Point mutations in a minibinder against a CarD-like/TRCF RNAP-interacting domain

The starting design was an 82-residue minibinder that lay edge to edge with a strand of its target, a CarD-like/TRCF RNAP-interacting domain-containing protein from Eubacteriales. All structures and outcomes here were computed, and none was tested by experiment.

Target sequence: MFAVGEYVYYASEGVCRVADICRAPLSGMPADRLYYVLHPFRNNGGVLYVPTDSESVFLRRLLTTEEANRLLNEIPAMEAFEEPNAKALRLRYTEAMHTHAPSEWVRVIKTVRERVSRMRGSSRAQRISETERGFAEDAKRYLYAELSLALDVPVGEMEQYIRSHIEACPA

Starting design: MSRRLRAKVSVLNVDSDSDGDDAAFIIVVPYEDDDGDLLSLPVWRVRRDPAARRRDLERVREYFEERGLPEEYEAVLRRIER

Predicted complex (target, then binder):
Amino acid sequence: MFAVGEYVYYASEGVCRVADICRAPLSGMPADRLYYVLHPFRNNGGVLYVPTDSESVFLRRLLTTEEANRLLNEIPAMEAFEEPNAKALRLRYTEAMHTHAPSEWVRVIKTVRERVSRMRGSSRAQRISETERGFAEDAKRYLYAELSLALDVPVGEMEQYIRSHIEACPA
Amino acid sequence: MSRRLRAKVSVLNVDSDSDGDDAAFIIVVPYEDDDGDLLSLPVWRVRRDPAARRRDLERVREYFEERGLPEEYEAVLRRIER
């Protein structure tokens, strides 16, 4: 039920704009099925055609400005994940990313940041696993794109904007 | 054991006499569920200009690499080299 011109979150790709709604985007496709034409915010040169009637695909509206500000205010109280070993932690990261929820992305980012902080002053901090770094980078990519649109802040400035917001609002 | 994406890669040639169309190829990657129903249909346009073509293909390569499908990218390259 999304309109042309809306921004949505599409799983596996992140923020997209609904550029059109069409039938049979390629020859040979069923004439009676409708597709969203999605343009990813992260411009990878591709266009996504997603059936409007699919129940297997995760699509949602973005946070409103009010919801985004509330999320920012809640960040200091959000807890990092606590898991007994690296395998359990990677599973928890995977589960968090599959929620497609901004609050879970924040927890991934906080968890990786906290782990890097514990290794401060050692060369091991530079060797935090590529897997954990990948989760944090994906979470940041999805989160900052969505917040950028919700708060009208350039994506490249988003990390500093969040930091400044937290410092201005002491818990 | 891991769930694997089901993707069939197609490469469509775009006729050079199409005015205003700067693409040489269209790459189509349908993803289907276990019942064969379409989940999503990513489509890339690969431009004719050599510098643009390299950039477009690099984005396609990154897409397949992120999804663990490097052999599908190689199939794209083989079809384009004709």

The binder's third strand paired with the target through backbone hydrogen bonds, from L41 to target Y49 and from V43 to target V47. Its first helix offered R59, E66 and R67 to target N44, R42 and E13, respectively. Each candidate was made from the best design so far, called the parent sequence, and compared with it.

The first candidate, V43A, shortened a valine in the pairing strand that rested against target Y49. Against the parent sequence, the variant lost on predicted affinity and was set aside. Alanine kept the backbone bond and the Y49 contact, although binder L38 no longer packed on target Y35. Alanine buries less surface and favors strands less than valine, which may explain the loss.

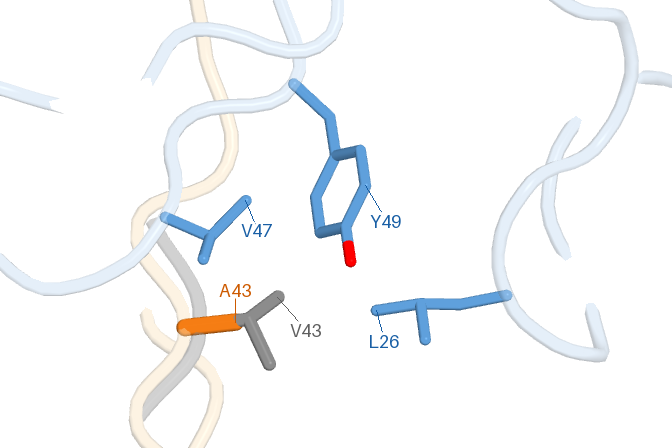
V43A with target L26, V47 and Y49, showing the old side chain in gray, the new one in orange and target residues in blue. The close-ups each come from a single predicted structure, whose polar contacts are dashed; the text goes by what most predictions agree on, which may be fewer bonds.

L39V and L41M were introduced together in the same strand, where L39 had touched target V57 and L41 had contacted target L26, M29 and Y49. As a result of the pair, predicted affinity was gained, and this candidate became the parent sequence. M41 kept the leucine's contacts, V39 only grazed its target neighbors, and binder R67 lost a hydrogen bond to the backbone of target S12. Flexible methionine may fit the hydrophobic patch better, or valine may steady the strand, but neither mutation was tested alone.

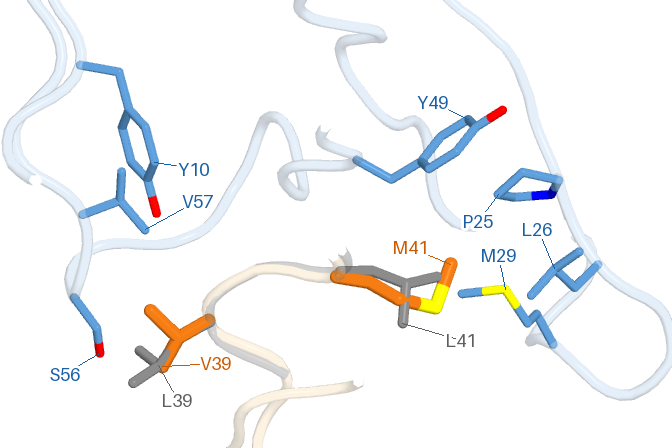
L41M and L39V with target Y10, P25, L26, M29, Y49, S56 and V57.

The next candidate combined M1Q, at a terminus that brushed target H98, with V28I, at a second-strand position against target L26. The model indicated that the pair left the interface about as strong as before, and the parent sequence was retained. Q1 lay lightly against target S56 and I28 still met L26, so the exchanges apparently added little.

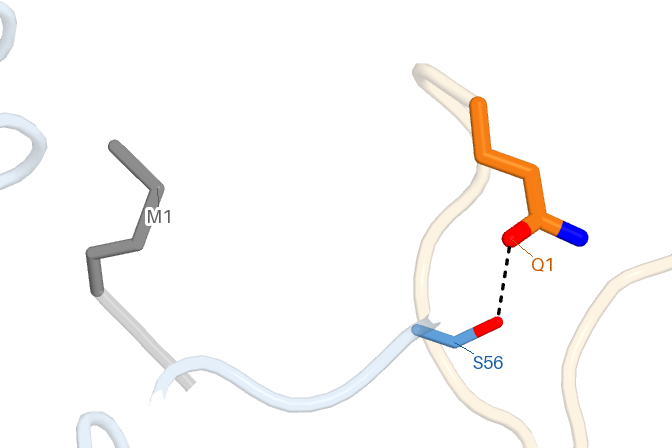
M1Q with target S56, with the old binder superimposed on the new pose.

R45P replaced a third-strand arginine that had no stable contact with the target. The variant tied with the parent sequence on predicted affinity and was not kept. Proline only skimmed target G45. It often disrupts strands, but was probably tolerated here because it lay beyond the paired segment.

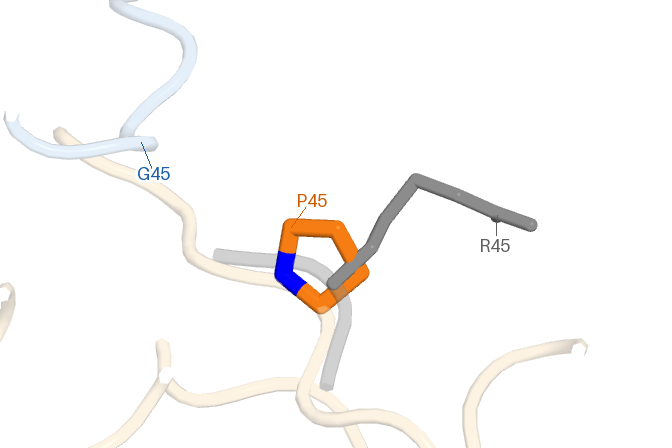
R45P with target G45.

Y63V altered a first-helix tyrosine that lightly touched target E13 and N44. Predicted affinity was neither gained nor lost, and the parent sequence stood. Valine packed against N44, suggesting that the aromatic ring was not essential.

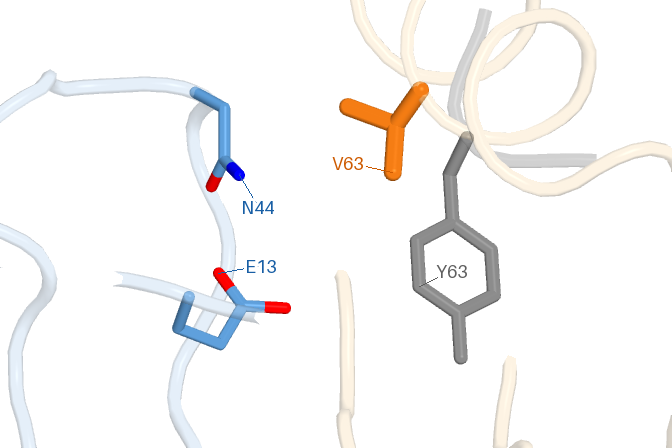
Y63V with target E13 and N44.

L12V shortened a first-strand leucine in marginal contact with target L26. In the model, the interface retained about the same strength, so the mutation was not adopted. Valine made no lasting target contact, implying that the original one had contributed little.

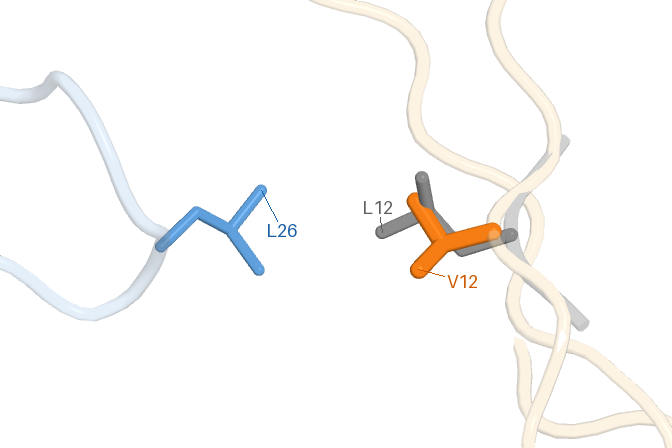
L12V with target L26.

R67G removed the helix side chain that formed a salt bridge with target E13. The variant fell behind the parent sequence in predicted affinity and was dropped. Glycine had no steady contact with the target. Loss of the charge pair was the likely cause, though glycine may also have loosened the helix.

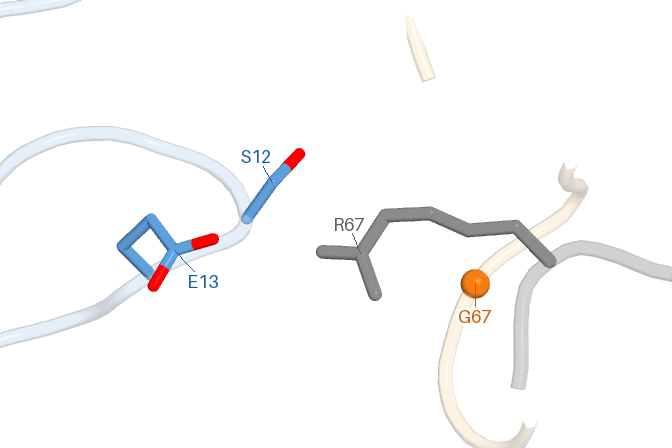
R67G with target S12 and E13.

V43E put a charged residue in place of the valine against target Y49. Predicted affinity was lost, and valine was retained. Glutamate kept the backbone pairing, packed on target V47 and Y49 and hydrogen-bonded to Y49, while binder W44 lost contact with target G45. The added contacts probably could not offset partial burial of a charge and a weaker preference for strands.

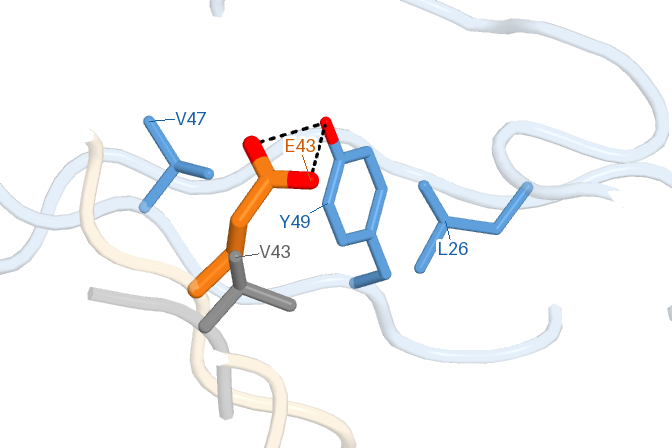
V43E with target L26, V47 and Y49.

V43T exchanged the same valine, beside target V47 and Y49, for a polar residue of similar shape. The model found the interface about equally strong, and the parent sequence was unchanged. Threonine preserved both contacts and added a hydrogen bond to the V47 backbone. Taken with alanine and glutamate, this suggested that the position preferred a compact, beta-branched side chain.

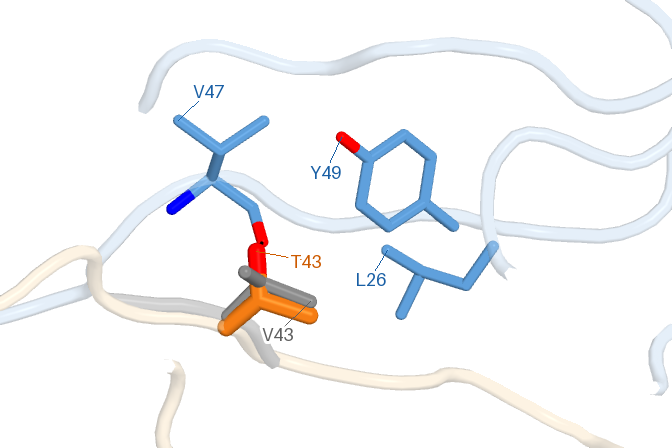
V43T with target L26, V47 and Y49.

D37N and V43L together changed the aspartate that formed a salt bridge with target R33 and the valine against target Y49. This variant lost heavily to the parent sequence on predicted affinity and was discarded. N37 made no stable contact, while L43 kept the pairing and reached target L26 as well as Y49. The missing salt bridge, the loss of beta branching, or both could have been responsible.

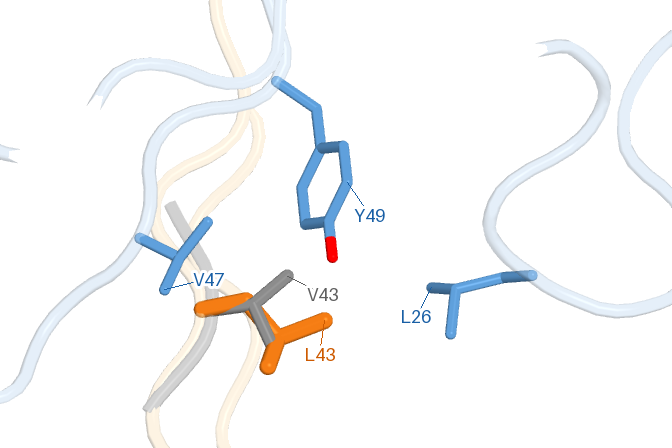
V43L with target L26, V47 and Y49.

Y63L placed leucine where the helix tyrosine had grazed target E13 and N44. Much predicted affinity was lost as a result, and tyrosine stayed. Leucine only brushed N44, and binder W44 stopped packing on target G45. These small changes did not explain so large a drop, particularly as valine had been tolerated.

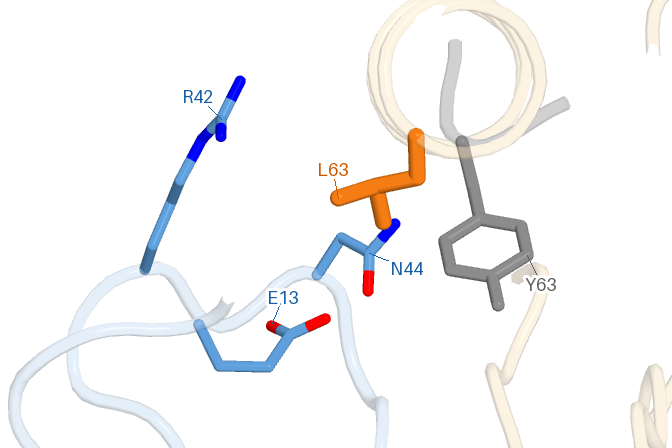
Y63L with target E13, R42 and N44.

M41F and Y63F jointly replaced the methionine against target L26, M29 and Y49 and the tyrosine near target E13 and N44. The model indicated a greatly weakened interface, and neither mutation was kept. The binder could not be placed with confidence, so no new contacts could be assigned. A rigid ring may have crowded position 41, but position 63 had also proved sensitive, and the effects could not be separated.

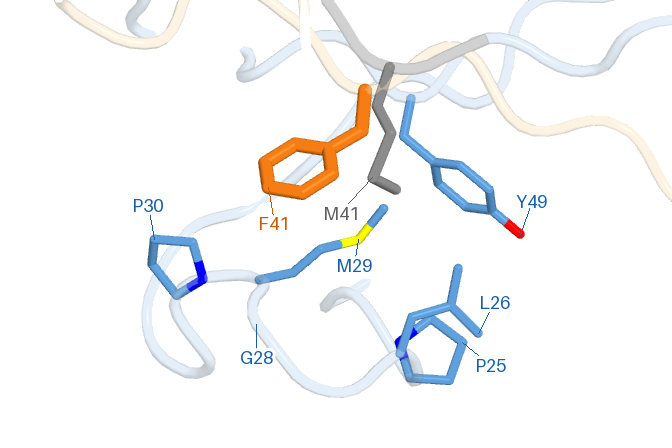
M41F with target P25, L26, G28, M29, P30 and Y49.

R59L replaced a helix arginine that packed against target N44. The variant won on predicted affinity and became the parent sequence. Leucine touched the same residue, so the contacts alone did not account for the gain. It may have supplied similar packing with less flexibility and no charge to desolvate.

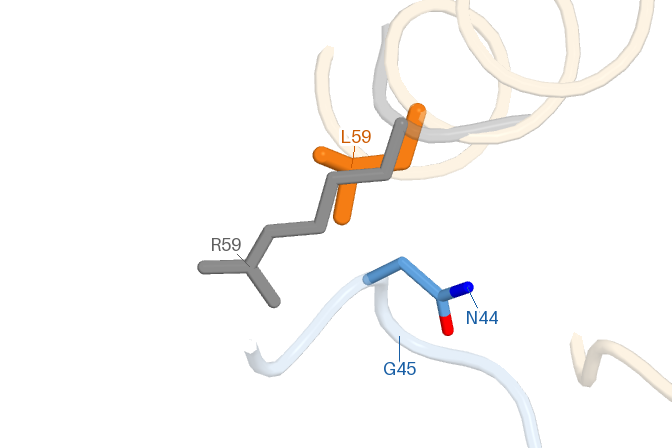
R59L with target N44 and G45.

P42M changed the proline between the binder's two backbone-paired residues, which had touched target L48. Predicted affinity was gained, and the mutation was carried forward. Methionine packed on target E13, G46, V47 and L48, and binder M41 now reached target P25. The binder gave up a hydrogen bond from D33 to target S56 and the contact of L38 with target P51. The longer side chain probably filled space left by proline, and may have let the strand adopt a more regular shape.

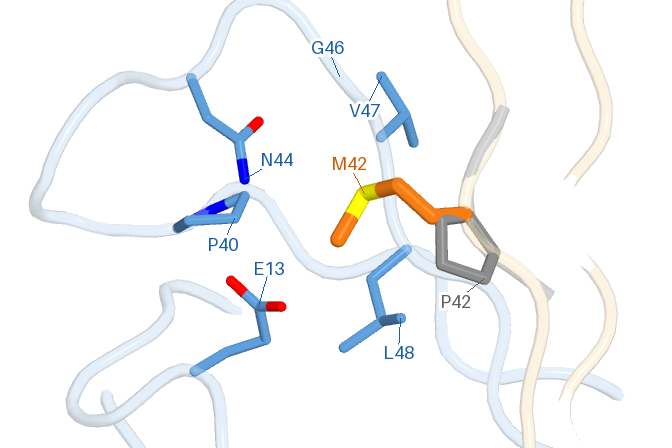
P42M with target E13, P40, N44, G46, V47 and L48.

W44F substituted a tryptophan that lay over target G45 and G46 and hydrogen-bonded to the backbone of target N44. The modelled interface stayed about as strong, and tryptophan was retained. Phenylalanine covered both glycines without the hydrogen bond, and binder L59 gained contact with target G45. A flat aromatic face thus seemed sufficient.

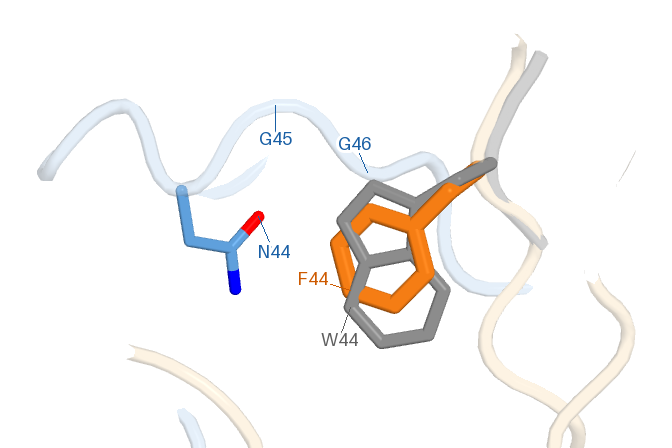
W44F with target N44, G45 and G46.

The best design overall carried L39V, L41M, R59L and P42M. Its interface was confidently modelled, and its predicted binding was far better than that of the starting design.

Final design: MSRRLRAKVSVLNVDSDSDGDDAAFIIVVPYEDDDGDLVSMMVWRVRRDPAARRRDLELVREYFEERGLPEEYEAVLRRIER

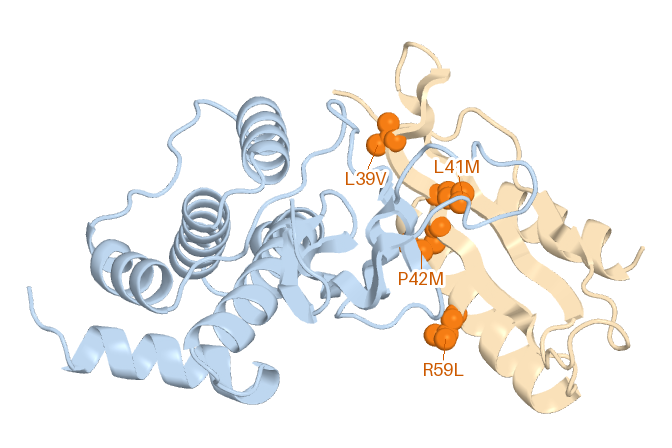
The final complex, with the target in pale blue, the binder in pale orange and side chains that differ from the start as orange spheres.

For this target, the predictions favored a binder strand paired through positions 41 and 43 with target Y49 and V47. Its preferred side chains were methionine at 41, alongside valine at 39, to cover target P25, L26, M29 and Y49; methionine at 42 against target L48 and its neighbors; valine or threonine at 43; and an aromatic ring at 44 over target G45 and G46. On the binder helix, they favored leucine at 59 against target N44 and arginine at 67 opposite target E13, while the E66 salt bridge to target R42 persisted but was never varied. They argued against alanine or glutamate at 43, leucine at 63 and glycine at 67, and against the pairs D37N with V43L and M41F with Y63F, whose individual effects remained unresolved.